Biochemist: The target is phage baseplate assembly protein W from Plesiomonas shigelloides.

Target sequence: MFGMDARTGRTLRGFEQLASRLQQLFTTRQGSRYRRRAFGCHVPDYLGRNVSPDVALLIKADMFDAMADPANGITDFSPKRIELKPADAGFFVSIFGHYEGEYVEVKVHV

Starting antibody Fv, with heavy (HC) and light (LC) chains each numbered sequentially: VH: QVQLVQSGAEVKKPGASVKVSCKAFGYTFTSRRMHWVRQAPGQGLEWVGWIYPNIGITNYAQKFQGRVTMTRDTSISTAYMELSRLRSDDTAVYYCARGSGHFGTLGIWGQGTMVTVSS VL: DIQMTQSPSSVSASVGDRVTIACRASESYGGLLNWYQQRPGKAPQLLIYAMRQLQSGVPSRFSGSGSGTDFTLTINSLQPEDFATYYCQQSYLGIFTFGGGTKLEIK

Predicted complex (target, then binder):
Amino acid sequence: MFGMDARTGRTLRGFEQLASRLQQLFTTRQGSRYRRRAFGCHVPDYLGRNVSPDVALLIKADMFDAMADPANGITDFSPKRIELKPADAGFFVSIFGHYEGEYVEVKVHV
Amino acid sequence: QVQLVQSGAEVKKPGASVKVSCKAFGYTFTSRRMHWVRQAPGQGLEWVGWIYPNIGITNYAQKFQGRVTMTRDTSISTAYMELSRLRSDDTAVYYCARGSGHFGTLGIWGQGTMVTVSS
Amino acid sequence: DIQMTQSPSSVSASVGDRVTIACRASESYGGLLNWYQQRPGKAPQLLIYAMRQLQSGVPSRFSGSGSGTDFTLTINSLQPEDFATYYCQQSYLGIFTFGGGTKLEIK
């Protein structure tokens, strides 16, 4: 799902950029970028581990923290709910929230 | 100005429970984890656990698993830590501290709540 | 869980001295380390984050370094207000761990 006004096709382009920004955020270990050491999160620390229900909650907490951190620049999206599904490598993630007043689902693969 | 204000000192007997509160001011309470850290007299800092107030999930240090419960009331921007089956070695100052996703820091601390457990 | 070992547990020094405090992780976790200052009767205050970044308002006589398992805090030219206890802290996989602390006392 996504929010789009037919007169503002740029909302669709902005939403695709949001998805790309979240994809980059959740795949970047905080501190790993030389020029942007504050950017990133701790979600990559869980890669290669079994994701029990308890571990999934810890991953979700880290994702919410990362999106709230000003250093990560996610100021145009208000996340409300996260769903994780295991993948052959990493996780499939659905992040639900408000983007430009519309309730949207952003999908990323970590 | 961001501020955390804790409940007052408590005196308890062994076997009782204590519930400490931490009221948050000056930021969106649900946007950051709240940590609890304790310090026995003359001793170092010991992390107890955190709660993420948005969705109420918690993580506790293994030492406290089964005896600690962290909760929150988002309508009054207040976090709680309850420690049960108290022992004399639970005597400590209990701090709440706001965590950040930013480098895993605890940047804002409450004033501390002294909990004394004595017979 | 990652254990953090600080050394020394205490140090006596004079105003103007240089002091170095060490913190060692029980294993490499690939993460970052933070330092706190605690004055007697007060809550801890964040001093240095991400090994070497000074928190706002912290004087430049404080510096941090290290990587892997070995981290240091250095205080150049000690001032009277620097006599306090210092703690390192890390987090990994949702678990937060403090070092045992280093008490810096006036000689």
């Amino acid at each position: 799902m996504f929010g789009m006004d037919a007169r503002t096709g740029r909302t669709l382009r902005g939403f695709e950029q949001l998805a790309s920004r979240l994809q980059q955020l959740f795949t970047t270990r905080q501190g790993s970028r030389y020029r942007r050491r504050a950017f990133g999160c701790h979600v990559p620390d869980y890669l290669g581990r079994n994701v029990s229900p308890d571990v999934a909650l810890l991953i979700k907490a880290d994702m919410f923290d990362a999106m709230a951190d000003p250093a990560n620049g996610i100021t145009d999206f208000s996340p409300k709910r996260i769903e994780l599904k295991p993948a052959d490598a990493g996780f499939f993630v659905s992040i639900f929230g408000h983007y430009e007043g519309e309730y949207v689902e952003v999908k990323v693969h970590v | 100005q961001v501020q955390l204000v804790q409940s007052g000192a408590e005196v308890k007997k062994p076997g009782a429970s204590v519930k400490v509160s931490c009221k948050a001011f000056g930021y969106t309470f649900t946007s950051r984890r709240m940590h609890w850290v304790r310090q026995a007299p003359g001793q170092g800092l010991e992390w107890v656990g955190w709660i993420y107030p948005n969705i109420g999930i918690t993580n506790y240090a293994q030492k406290f698993q089964g005896r600690v419960t962290m909760t929150r009331d988002t309508s009054i921007s207040t976090a709680y830590m309850e420690l049960s089956r108290l022992r004399s070695d639970d005597t400590a100052v209990y701090y709440c501290a706001r965590g950040s996703g930013h480098f895993g820091t605890l940047g804002i601390w409450g004033q501390g709540t002294m909990v004394t457990v004595s017979s | 869980d990652i254990q953090m070992t600080q050394s020394p547990s205490s140090v006596s020094a004079s105003v103007g001295d240089r002091v170095t405090i060490a913190c060692r992780a029980s294993e490499s976790y690939g993460g970052l380390l933070n330092w706190y200052q605690q004055r007697p009767g007060k809550a801890p205050q964040l001093l240095i984050y991400a090994m070497r970044q000074l928190q706002s308002g912290v004087p430049s006589r404080f510096s941090g370094s290290g990587s892997g398992t070995d981290f240091t805090l250095t205080i150049n030219s000690l001032q009277p207000e620097d006599f306090a206890t210092y703690y390192c802290q890390q987090s990994y996989l949702g678990i937060f761990t403090f070092g045992g602390g280093t008490k810096l006392e006036i000689k």

Structural biologist: All the structures and binding outcomes here are computed predictions, not measurements.

Biochemist: What does HC I55P+N59D do?

Structural biologist: In CDR-H2, HC I55 grazes target F64 and HC N59 rests against target L58. The pair is predicted to be very harmful, with no reliable binding pose. Proline may distort the loop, or aspartate may sit poorly beside leucine.

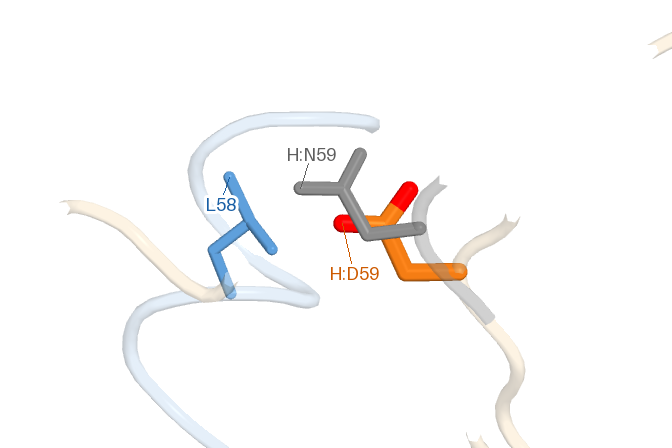
HC N59D near target L58, with the old side chain gray, the new one orange and the target blue. Only one of the repeated predictions is pictured each time, with dashes for its possible hydrogen bonds; a bond that most other predictions lack is treated as absent in the text.

Biochemist: And HC R32T + LC G94R?

Structural biologist: HC R32 hydrogen-bonds to the backbone of target A68, and the LC G94 backbone to target Y46. This mutant is also predicted to be very harmful. It has no dependable pose, so contacts cannot tell us which edit is responsible.

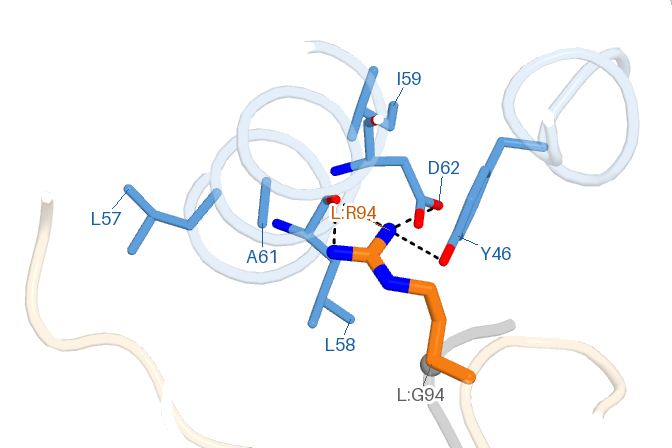
LC G94R with target residues including Y46, L58 and D62.

Biochemist: What about LC Y92G+G94I, both in CDR-L3?

Structural biologist: LC Y92 lies against target D45 and hydrogen-bonds to target R49, while LC G94 bonds to target Y46. Changing both is predicted to be severely harmful, leaving the pose uncertain. Losing the ring may remove support, or branched isoleucine may strain the loop.

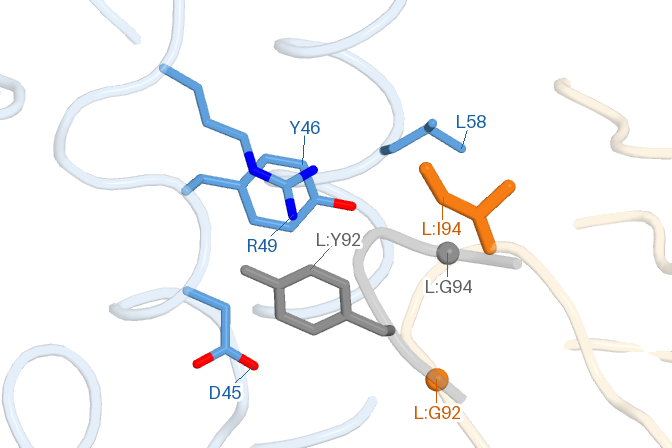
LC Y92G+G94I beside target D45, Y46, R49 and L58.

Biochemist: How does HC I57D + LC L93V fare?

Structural biologist: HC I57 touches target L57, and LC L93 nestles against target D45, Y46 and R49. The combination is predicted to be very harmful, and no convincing complex emerges. Charge at a hydrophobic contact could be costly, as could valine's shorter reach.

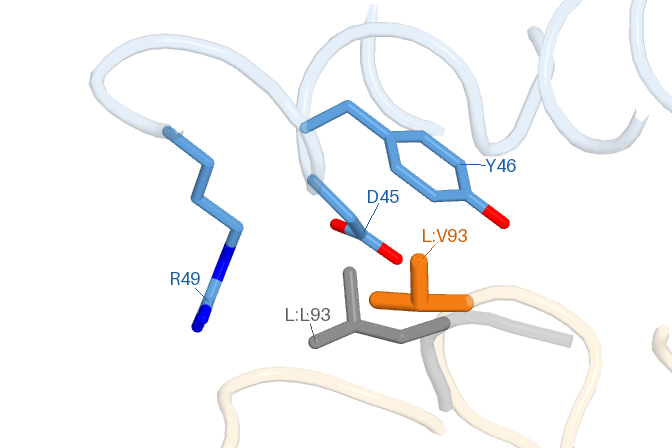
LC L93V overlaid on the earlier design's pose, with target D45, Y46 and R49.

Biochemist: And HC H102N + LC L93Y?

Structural biologist: HC H102, in CDR-H3, hydrogen-bonds to target D69 through both backbone and side chain; LC L93 sits against target Y46 and its neighbours. These edits are predicted to be strongly harmful. With no trustworthy pose, crowding by the larger tyrosine is only a guess.

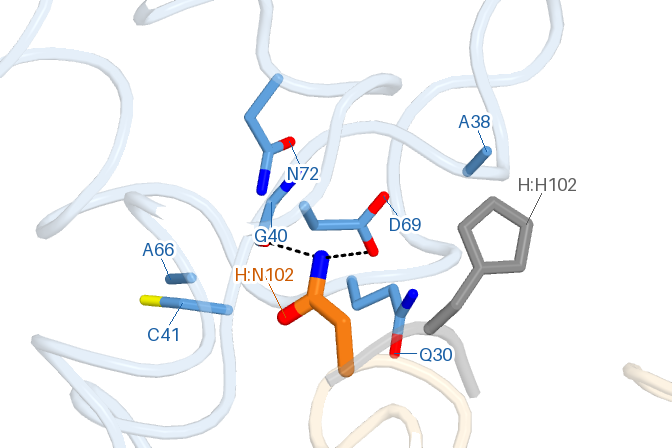
HC H102N with target residues including Q30, A38 and D69.

Biochemist: What happens with HC Y52K+I57M?

Structural biologist: HC Y52 leans on target F64, and HC I57 on target L57. Replacing them is predicted to be very harmful, with no settled pose. Two flexible side chains, one charged, may cover this hydrophobic surface poorly.

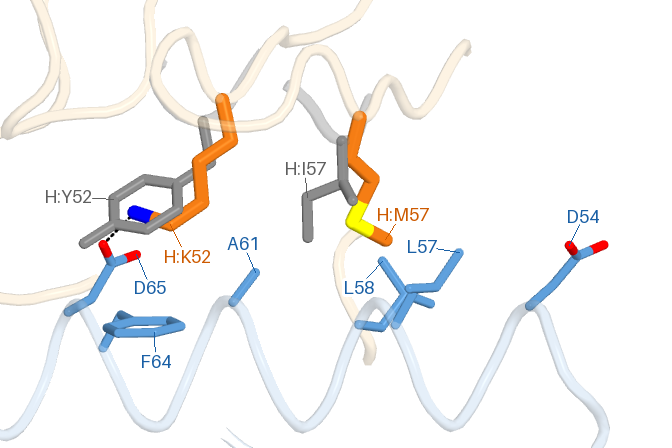
HC Y52K+I57M with target residues including L57, A61, F64 and D65.

Biochemist: And HC I57N + LC Y92F?

Structural biologist: HC I57 contacts target L57, while LC Y92 meets target D45 and R49. The mutant is predicted to be highly harmful and cannot be placed reliably. Asparagine adds polarity against leucine, and phenylalanine lacks the hydroxyl that probably bonds to target R49; either could matter.

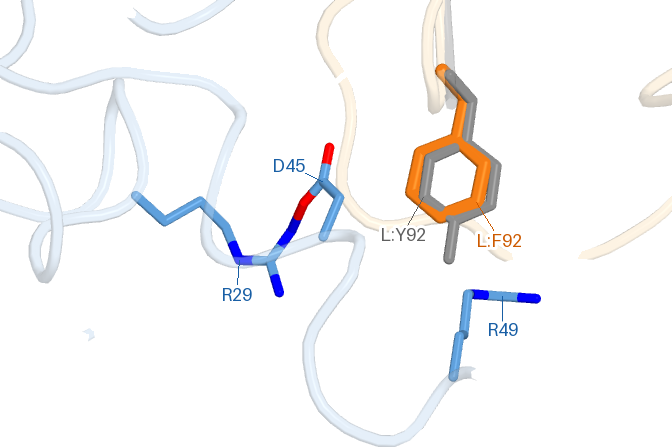
LC Y92F overlaid on the earlier design's pose, with target R29, D45 and R49.

Biochemist: What about HC I57V + LC L93K?

Structural biologist: The isoleucine touches target L57, and the leucine target D45, Y46 and R49. This pair is predicted to be harmful, though less so than the preceding mutants, and its pose is uncertain. Valine preserves hydrophobic character, while lysine might be repelled by target R49.

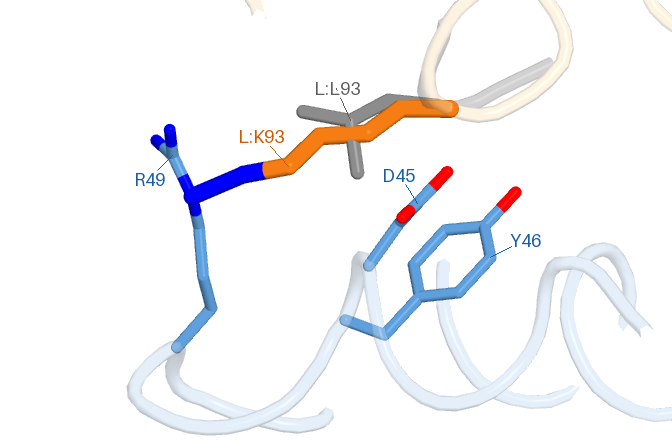
LC L93K beside target D45, Y46 and R49.

Biochemist: What does LC G94D do?

Structural biologist: The glycine bonds to target Y46 through its backbone. This edit is predicted to be helpful, and the mutant replaces the starting design as the current lead. LC D94 hydrogen-bonds to target Y46, and the LC L93 backbone now does too. That may outweigh repulsion from nearby target D62, along with the loss of HC R32's contacts with target A68 and HC H102's backbone bond to target D69.

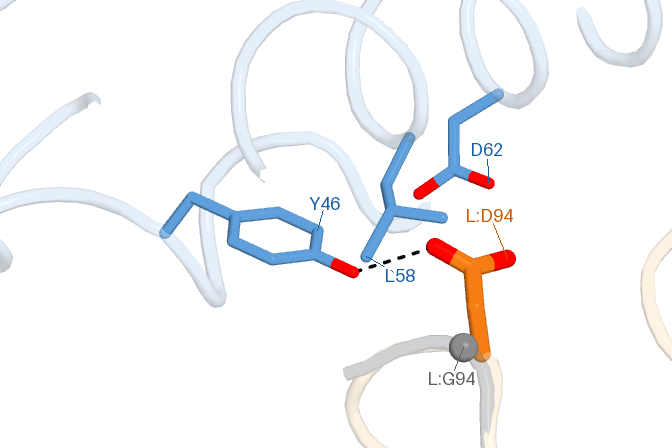
LC G94D beside target Y46, L58 and D62.

Biochemist: On that background, how does HC N54Q + LC L93S fare?

Structural biologist: HC N54 only brushes target F64 and K80, whereas LC L93 lies against target D45, Y46 and R49. The pair is predicted to be very harmful, without a credible pose. Serine's smaller surface is a plausible cause, though the edits are not separated.

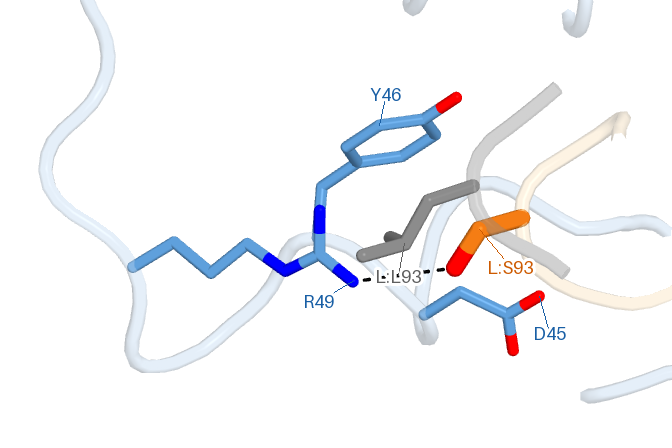
LC L93S beside target D45, Y46 and R49.

Biochemist: And HC S100T + LC L32Y?

Structural biologist: HC S100 makes no lasting target contact, and LC L32, in CDR-L1, touches target Q30. Together the edits are predicted to be helpful, and both join the current lead. HC T100 still lacks a steady contact, but LC Y32 rests on target G31 and hydrogen-bonds to its backbone. Elsewhere, HC R32 regains its bond to target A68 and HC I55 settles against target F64, while HC R33 loses its salt bridge to target D65. Tyrosine's reach and hydroxyl may explain the gain, but threonine could contribute by shaping its loop.

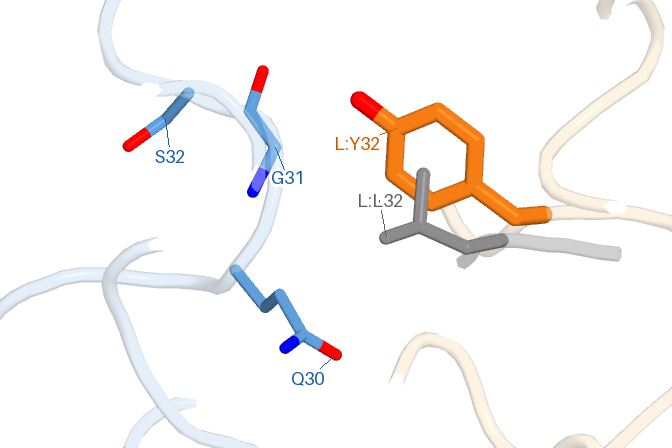
LC L32Y beside target Q30, G31 and S32.

Biochemist: What about HC I57Q alone?

Structural biologist: In the current lead, HC I57 contacts both target L57 and A61. Glutamine is predicted to be very harmful. It still reaches target L57 but loses A61. HC I55's contact with target F64 and HC G101's backbone bond to target Q30 also go, although HC R33's salt bridge to target D65 returns. A polar amide probably suits this hydrophobic helix face poorly.

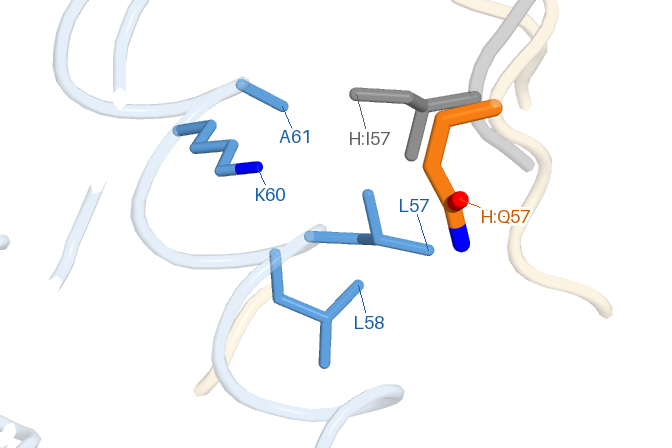
HC I57Q beside target L57, L58, K60 and A61.

Biochemist: What does LC L93D+D94Y do?

Structural biologist: LC L93 covers target D45, Y46 and R49, and LC D94 hydrogen-bonds to target Y46. The double change is predicted to be severely harmful, leaving no reliable pose. The new aspartate may repel target D45, or tyrosine may be too bulky.

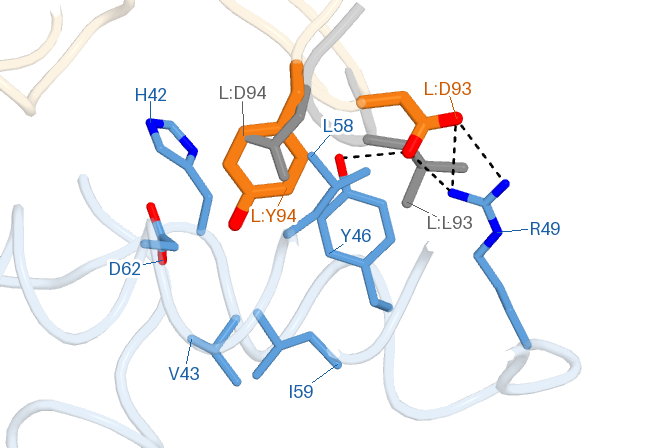
LC L93D+D94Y with target residues including Y46, R49, L58 and D62.

Biochemist: And HC Y52H+I57V?

Structural biologist: HC Y52 rests on target F64, and HC I57 on target L57 and A61. This mutant is predicted to be helpful and becomes the current lead. HC H52 touches target A61 and F64 and hydrogen-bonds to target D65, while HC V57 keeps target L57. HC R33 recovers its salt bridge to target D65, and HC I55 gains contact with target K60. Histidine may suit this boundary between hydrophobic and acidic surface, though neither edit can be credited alone.

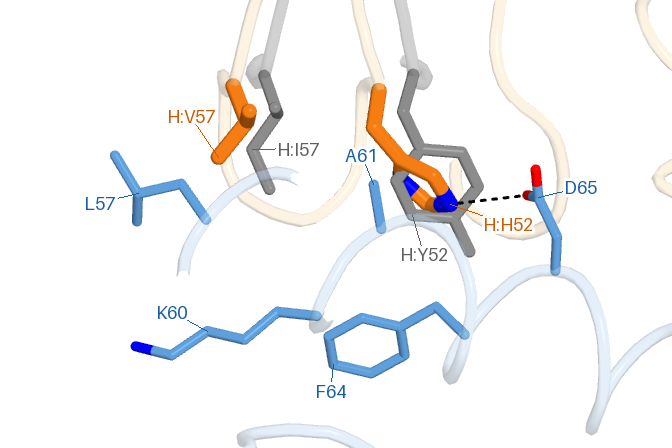
HC Y52H+I57V beside target L57, K60, A61, F64 and D65.

Biochemist: How about HC H102Y+F103S?

Structural biologist: HC H102 touches target A38 and hydrogen-bonds to target D69; HC F103 lies against target Q30 and A38. The pair is predicted to be harmless but no improvement, so the current lead stays. HC S103 only skims the target, while HC Y102 now meets target Q30 and A38, perhaps replacing the lost phenylalanine ring.

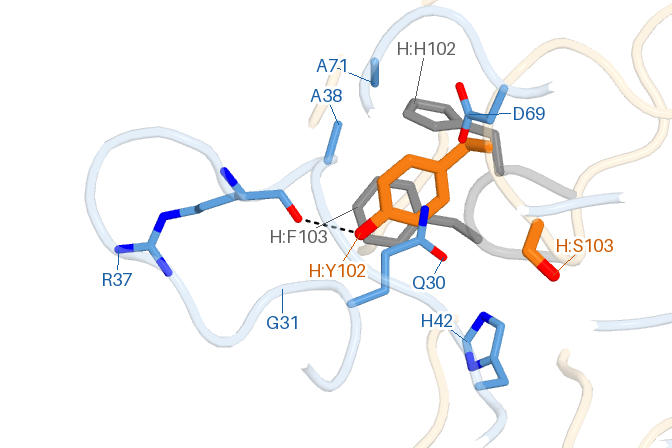
HC H102Y+F103S with target residues including Q30, A38, H42 and D69.

Biochemist: Which design is best overall?

Structural biologist: The one carrying HC Y52H+I57V+S100T and LC L32Y+G94D. It is predicted to be far better than the start, with a confidently modelled interface.

Final sequence: VH: QVQLVQSGAEVKKPGASVKVSCKAFGYTFTSRRMHWVRQAPGQGLEWVGWIHPNIGVTNYAQKFQGRVTMTRDTSISTAYMELSRLRSDDTAVYYCARGTGHFGTLGIWGQGTMVTVSS VL: DIQMTQSPSSVSASVGDRVTIACRASESYGGYLNWYQQRPGKAPQLLIYAMRQLQSGVPSRFSGSGSGTDFTLTINSLQPEDFATYYCQQSYLDIFTFGGGTKLEIK

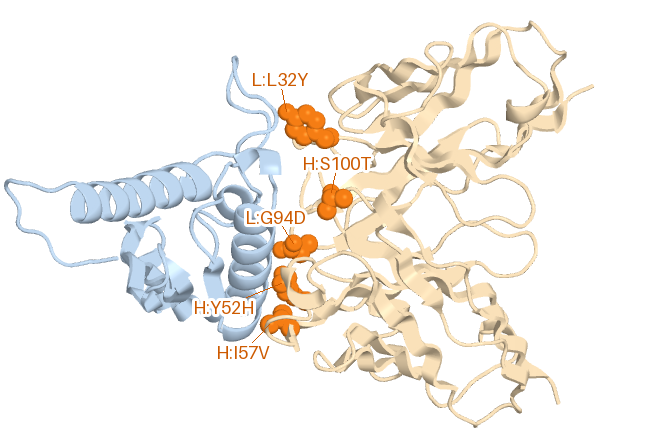
The final complex, with the target pale blue, the binder pale orange and the changed side chains as orange spheres.

Biochemist: What does this target want from a binder?

Structural biologist: Along the target helix from L57 to A68, the predictions favor hydrophobic cover from HC W50, I55 and valine or isoleucine at HC 57. They also favor HC R33 pairing with target D62 and D65, a hydrogen-bonding ring at HC 52, and HC R32 reaching target A68. Around target D45, Y46 and R49, they favor LC Y92, L93 and a small hydrogen-bond acceptor, D94. Near target Q30, they favor aromatic rings at LC 32 and HC 102 or 103.

They disfavor polar side chains at HC 57, replacing LC Y92 or L93, and bulk at LC 94, although among these only HC I57Q is assessed alone.